Researcher: The target is a DOD-type homing endonuclease domain-containing protein from Candidatus Taylorbacteria: MSKELRRVFLRAFFNDEGSVYFIGKRRAIRGYQHDGRILNLIQRLLRRLGIRSKVDMAYNEVTITRRRNLELFEKEINFSAGVCVNGNRSNSVWKHSFEKRELLRKMLASYR

The starting nanobody, numbered sequentially along its chain, is: EVQLVESGGGLVQPGGSLRLSCAASGVNLGNAEGGWFRQAPGKGREFVATHRWRNGVSRTNYADSVKGRFTISRDNAGNSVYLQMNSLRAEDTAVYYCLFILDGVVADEEGFGYWGQGTQVTVSS

Modeller: The structures and binding effects here may be plausible, but all are computed rather than measured.

Researcher: The first round puts leucine in place of Phe100, in the binder's CDR3. What happens?

Modeller: It is predicted to improve binding, and this design becomes the current lead. Phe100 only grazes the target's Val93 and leucine has no steady partner, so the benefit may be indirect. Among the changes elsewhere, binder Phe112 leaves target Lys106 and settles against Val85 and Ser90.

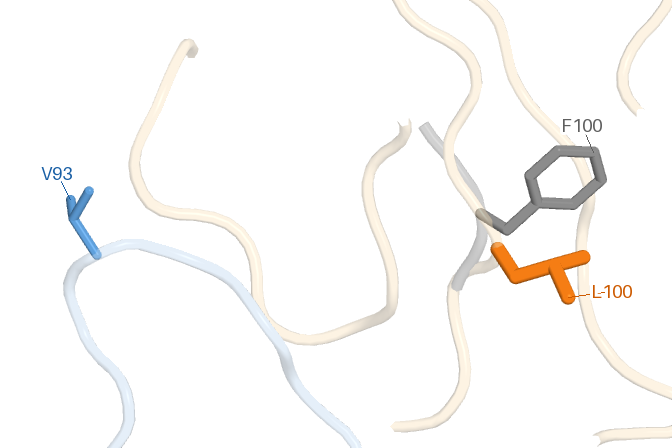
Leucine (orange) in place of Phe100 (gray), with the target's Val93 in blue. Each close-up shows one of several predicted models, with close polar atoms joined by dashes; the text follows the consensus of the predictions, so the two can differ.

Researcher: Keeping that, what about lysine in place of Leu102?

Modeller: The predicted effect is negative. Leu102 rests against target Arg89, whereas lysine only brushes target Asn91. A positive charge may be unwelcome beside that arginine, so leucine stays.

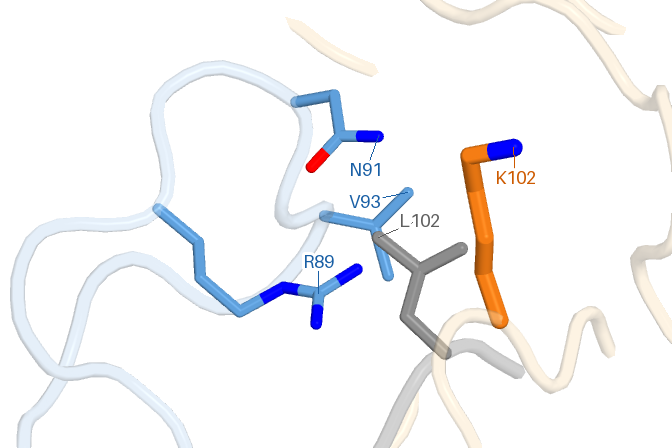
Lysine in place of Leu102, with target Arg89, Asn91 and Val93.

Researcher: And lysine in place of Arg52, in CDR2?

Modeller: That design is less likely to bind, by the model. Lysine keeps the salt bridge to target Glu61 and still lies against Tyr59, but loses the backbone hydrogen bond to Tyr59 and the packing with target Arg30. Charge alone seems insufficient; arginine's reach and flat end group may matter too.

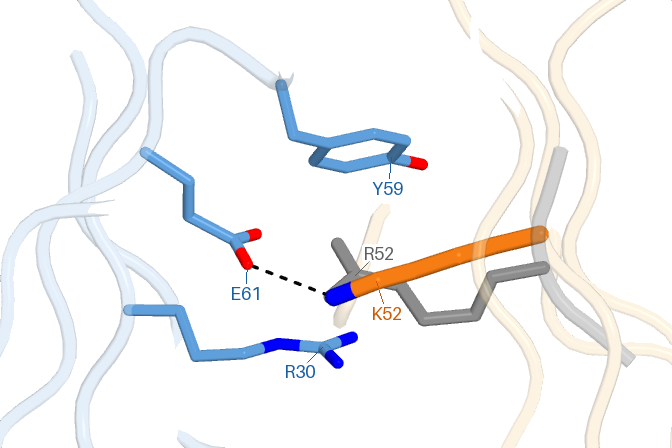
Lysine in place of Arg52, with target Arg30, Tyr59 and Glu61.

Researcher: What does threonine in place of Glu109 do in CDR3?

Modeller: Predicted binding is essentially unchanged. Neither residue makes a lasting contact with the target, which fits the indifference to losing a charge here. The current lead keeps its glutamate.

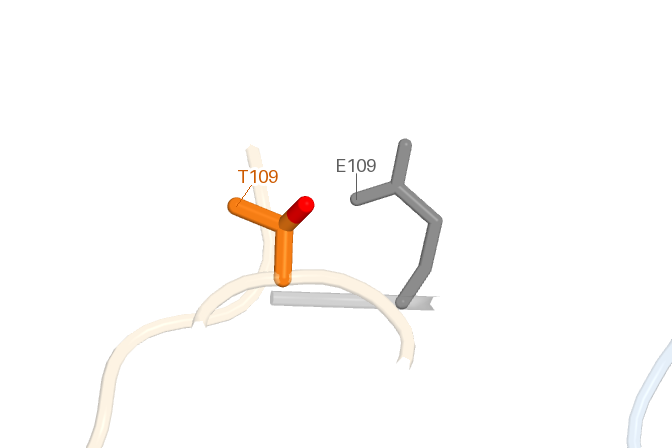
Threonine in place of Glu109, with no target residue near enough to draw.

Researcher: Suppose CDR2 takes serine in place of Arg52, threonine in place of Asn55 and glutamine in place of Arg59.

Modeller: That is a large predicted loss. The salt bridges from Arg52 to target Glu61 and from Arg59 to target Asp56 disappear, and the binder shifts. Thr55 now engages target Tyr59 and Gln59 engages target Arg26, apparently without compensating. Losing the charge pairs is a plausible cause, though the round cannot divide the blame among its edits.

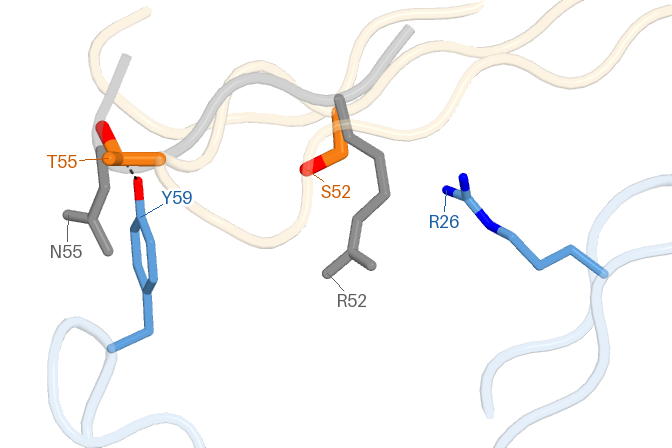
Threonine in place of Asn55 and serine in place of Arg52, with target Arg26 and Tyr59 and the old binder laid onto the new pose.

Researcher: Back in CDR3, how does proline in place of Ala107 fare?

Modeller: It is far inferior by the score. Alanine lightly touches target Phe22 and proline lightly touches target Trp94, which hardly explains the result. Contacts also vanish outside the loop, including binder Thr50 with target Ile23. The loop's shape may be sensitive here, and proline both restricts the backbone and removes its amide hydrogen.

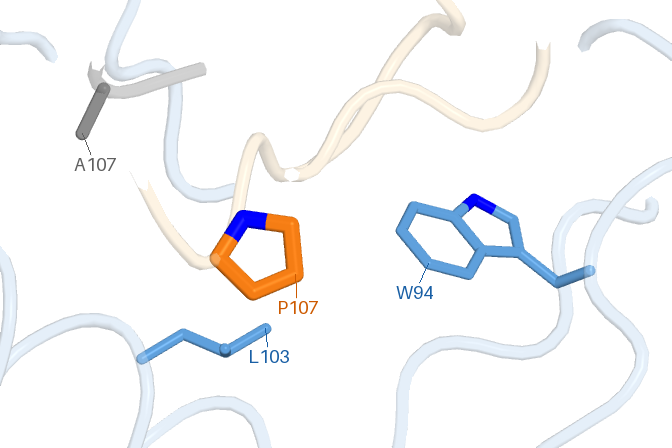
Proline in place of Ala107, with target Trp94 and Leu103 and the old binder laid onto the new pose.

Researcher: What about alanine in place of Gly104, tryptophan in place of Glu110 and phenylalanine in place of Tyr114, all in CDR3?

Modeller: Together they give a predicted gain, and all enter the current lead. Gly104 scarcely reaches the target, while alanine's methyl group nestles against target Ser19 and Val85. Position 110 trades packing against target Trp94 for a backbone hydrogen bond to it. Phe114 gives up tyrosine's hydrogen bond to the backbone of target Asn88 but keeps its ring against Arg89, Ser90 and Asn91. No single edit can be credited.

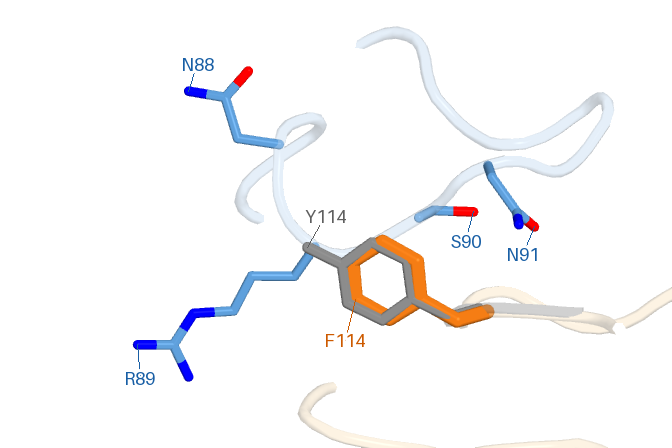
Phenylalanine in place of Tyr114, with target Asn88, Arg89, Ser90 and Asn91.

Researcher: On that design, what follows from arginine in place of Ser58, in CDR2?

Modeller: It is predicted to impair binding. Either side chain only skims target Tyr59, so arginine adds nothing there. Meanwhile binder Ala107 loses contact with target Ile23, and binder Phe112 with target Ser90.

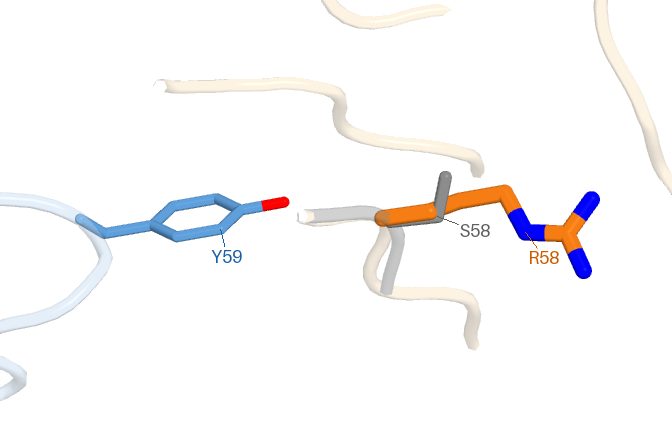
Arginine in place of Ser58, with target Tyr59.

Researcher: This round combines threonine in place of Asn55, tyrosine in place of Leu102 and tyrosine in place of Gly113. How does it compare?

Modeller: By the model, it is much less likely to bind. Thr55 keeps the hydrogen bond to target Ala58 but not to Asn60, and Tyr102 loses leucine's contact with target Arg89. Gly113's backbone hydrogen bonds to target Ser90 and Asn91 go too, and the binder sits differently. A ring may not fit where glycine lies so close, but the edits are not separated here.

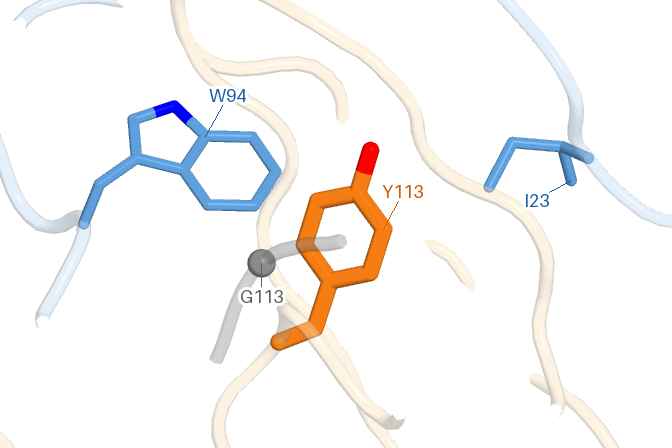
Tyrosine in place of Gly113, with target Ile23 and Trp94 and the old binder laid onto the new pose.

Researcher: And leucine in place of Arg54, in CDR2?

Modeller: A predicted loss. Arg54 lies against target Tyr32 and Tyr59, hydrogen bonds to the Tyr59 backbone and forms a salt bridge with target Glu61. Leucine preserves only the packing with Tyr59, suggesting that this spot needs a charged hydrogen bond donor as well as bulk.

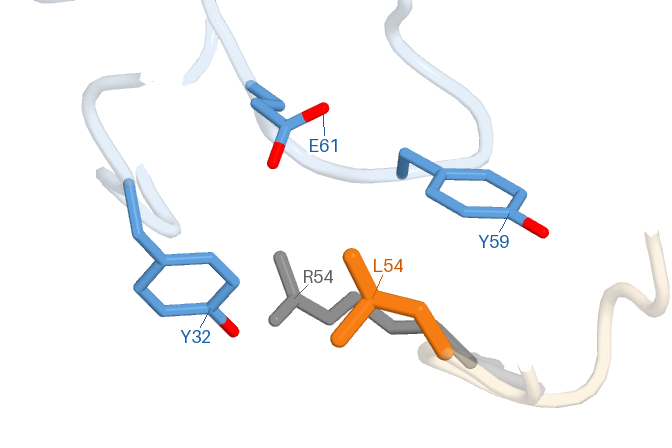
Leucine in place of Arg54, with target Tyr32, Tyr59 and Glu61.

Researcher: What if CDR3 has glutamate in place of Asp103, glutamate in place of Ala107 and arginine in place of Gly113?

Modeller: The predicted effect is strongly negative. Position 103 exchanges its salt bridge with target Arg89 for contact with Trp94, and Arg113 finds no stable partner. Glu107 does retain the backbone pairing with target Phe22. The binder moves, and a new salt bridge from its Glu109 to target Lys106 does not rescue it. Which edit matters most is unresolved.

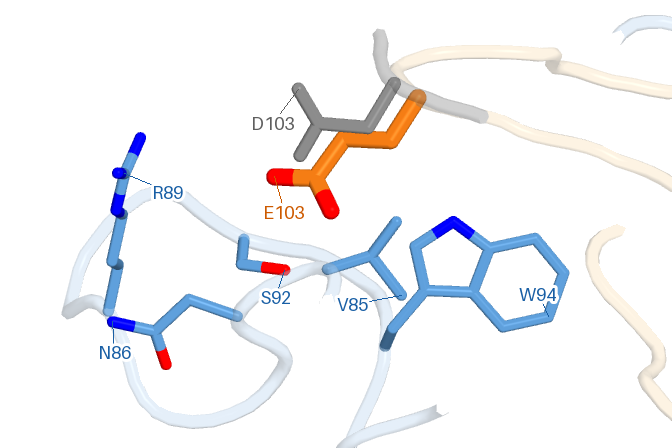
Glutamate in place of Asp103, with target Val85, Asn86, Arg89, Ser92 and Trp94.

Researcher: How about lysine in place of Ser58?

Modeller: By the score, it is inferior to the current lead. Like serine, lysine makes only glancing contact with target Tyr59. The losses appear in CDR3, where Asp103 stops packing against target Arg89 and Gly111 loses its hydrogen bond to target Ser92. How the edit would cause that is unclear.

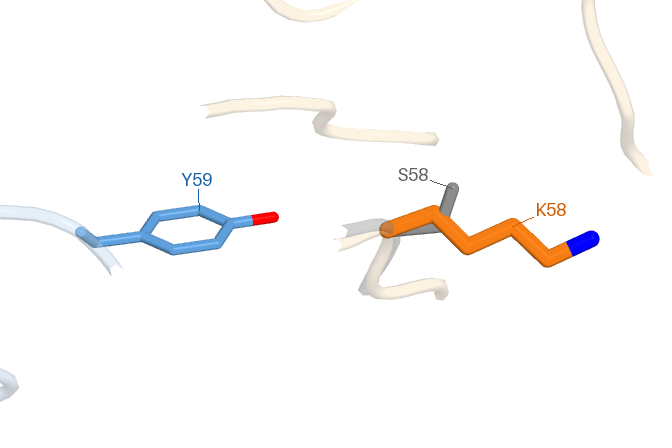
Lysine in place of Ser58, with target Tyr59.

Researcher: What comes of aspartate in place of Phe114?

Modeller: The edit is predicted to impair binding. The ring's contacts with target Arg89, Ser90 and Asn91 are gone, aspartate makes no steady replacement, and the pose changes. Despite the nearby arginine, this position seems to need a broad surface, as tyrosine and phenylalanine both supply, more than a negative charge.

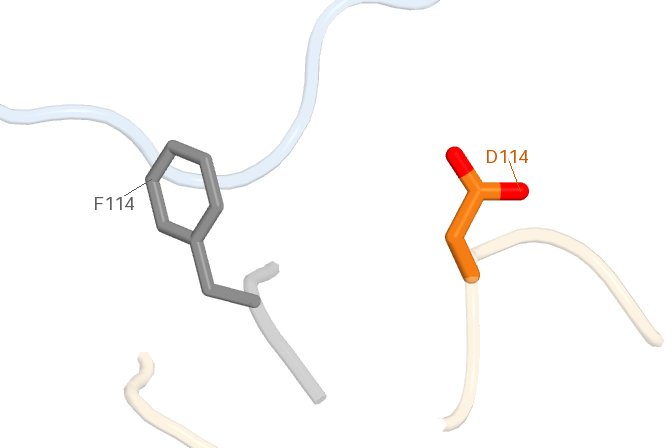
Aspartate in place of Phe114, with the old binder laid onto the new pose and no target residue near enough to draw.

Researcher: And asparagine in place of Ser58?

Modeller: Its predicted effect is negative. Contact with target Tyr59 stays marginal, while hydrogen bonds drop out between binder Thr50 and target Arg26 and between binder Asn55 and target Asn60. Asparagine is neutral, so charge cannot explain every result at this position. All the replacements are larger than serine, which may suit the loop better.

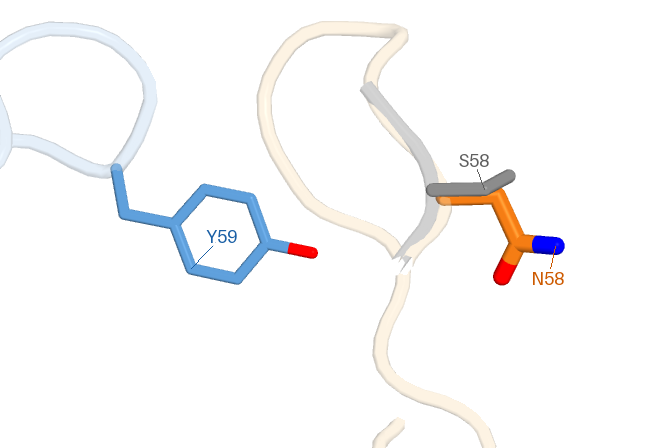
Asparagine in place of Ser58, with target Tyr59.

Researcher: Take asparagine in place of Arg59, histidine in place of Trp110 and asparagine in place of Gly113. What is the effect?

Modeller: The combination is predicted to impair binding severely. Position 59 loses its salt bridge to target Asp56, position 110 its hydrogen bond to target Trp94, and position 113 its bonds to target Ser90 and Asn91. The binder is displaced, and even its unedited Arg54 parts from target Glu61. With both loops disturbed, no edit can be singled out.

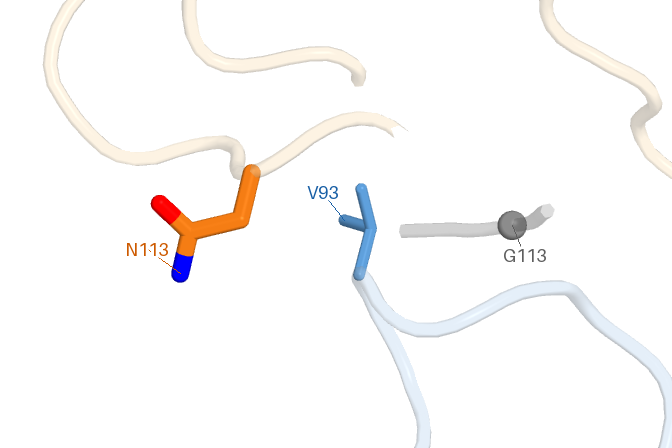
Asparagine in place of Gly113, with target Val93 and the old binder laid onto the new pose.

Researcher: What about tyrosine in place of Thr50 in CDR2, with tyrosine in place of Ala104 and methionine in place of Ala107?

Modeller: The predicted loss is large. Tyr50 stays against target Ile23 but moves its hydrogen bond from Arg26 to Arg30. Tyr104 loses alanine's contacts with target Ser19 and Val85, while Met107 leaves target Ile23 to lean on Phe22, Leu103 and Lys106. Every edit adds bulk, and together they may spoil a close fit.

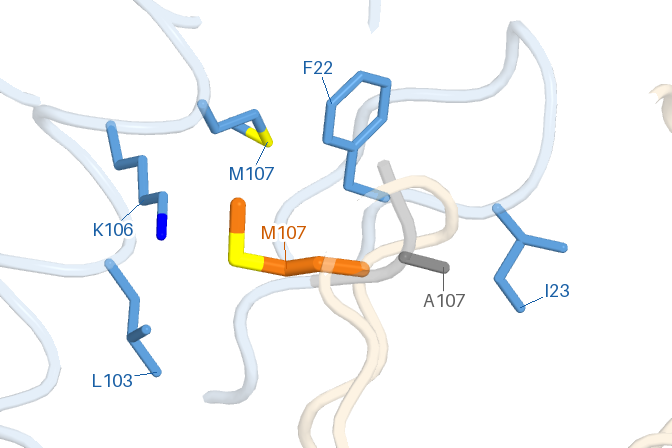
Methionine in place of the binder's Ala107, with the target's Phe22, Ile23, Leu103, Lys106 and Met107.

Researcher: What does phenylalanine in place of Gly113 do by itself?

Modeller: It makes the nanobody far less likely to bind, by the model. The backbone hydrogen bonds to target Ser90 and Asn91 are lost, and the ring gains no lasting contact. Here the damage traces to position 113 alone. Glycine's small size or backbone freedom probably permits the close approach, which also fits the rounds containing tyrosine, arginine and asparagine there.

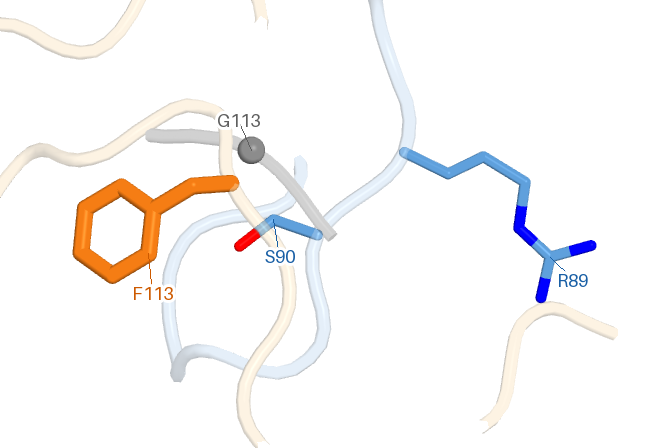
Phenylalanine in place of Gly113, with target Arg89 and Ser90.

Researcher: And in CDR1, leucine in place of Glu33?

Modeller: That is inferior by the score. Glutamate hydrogen bonds to target Tyr21 and forms a salt bridge with target Arg30. Leucine touches Tyr21 and Ile23 on the target but can make neither polar bond. The negative charge may be especially useful because binder Arg52 lies close to that same target arginine.

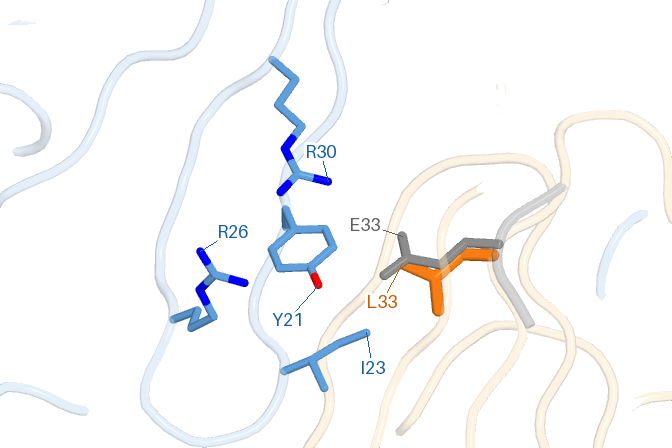
Leucine in place of Glu33, with target Tyr21, Ile23, Arg26 and Arg30.

Researcher: Which design is best overall?

Modeller: The current lead, carrying leucine in place of Phe100, alanine in place of Gly104, tryptophan in place of Glu110 and phenylalanine in place of Tyr114. It is far superior to the start by the score, though confidence in its predicted interface is moderate. Its sequence is: EVQLVESGGGLVQPGGSLRLSCAASGVNLGNAEGGWFRQAPGKGREFVATHRWRNGVSRTNYADSVKGRFTISRDNAGNSVYLQMNSLRAEDTAVYYCLLILDAVVADEWGFGFWGQGTQVTVSS

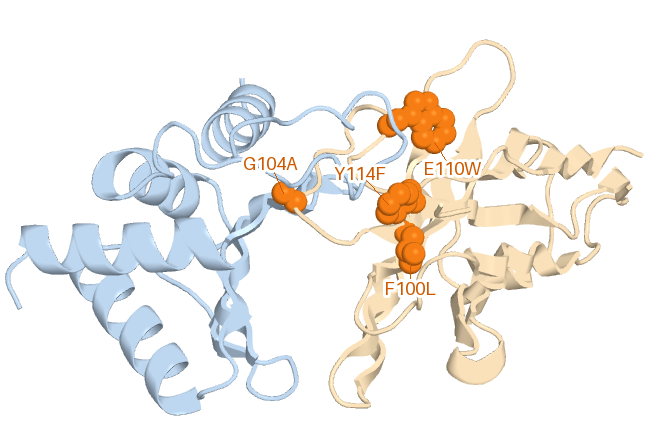
The whole final complex, with the target pale blue, the binder pale orange and the side chains that differ from the start as orange spheres.

Researcher: So what does this target want from a binder?

Modeller: In CDR1 and CDR2, the predictions favor matched charges: glutamate at binder position 33 for target Arg30, and arginines at 52 and 54 that lie against target Tyr59 and pair with Glu61. Binder Arg59 pairs with target Asp56, though it is only ever edited alongside other positions. Target Ile23 is covered by largely nonpolar binder side chains, including Phe37, Phe47 and Ile101.

In CDR3, they favor close backbone contact. Binder Val105 and Ala107 pair with the target strand bearing Val20 and Phe22, while binder residues 110, 111, 113 and 115 hydrogen bond along target Ser90 to Trp94. That fit appears to need glycine at 113, and goes with alanine at 104 and 107. Around target Arg89, the preferred design has leucine at 102, aspartate at 103 and aromatic rings at 112 and 114. At binder position 100, leucine is favored over phenylalanine despite making no steady contact.

The predictions argue against any side chain at binder position 113, proline at 107, lysine at 102, aspartate at 114, enlarging Ser58, and trading the salt bridges at 33 or 54 for nonpolar contact.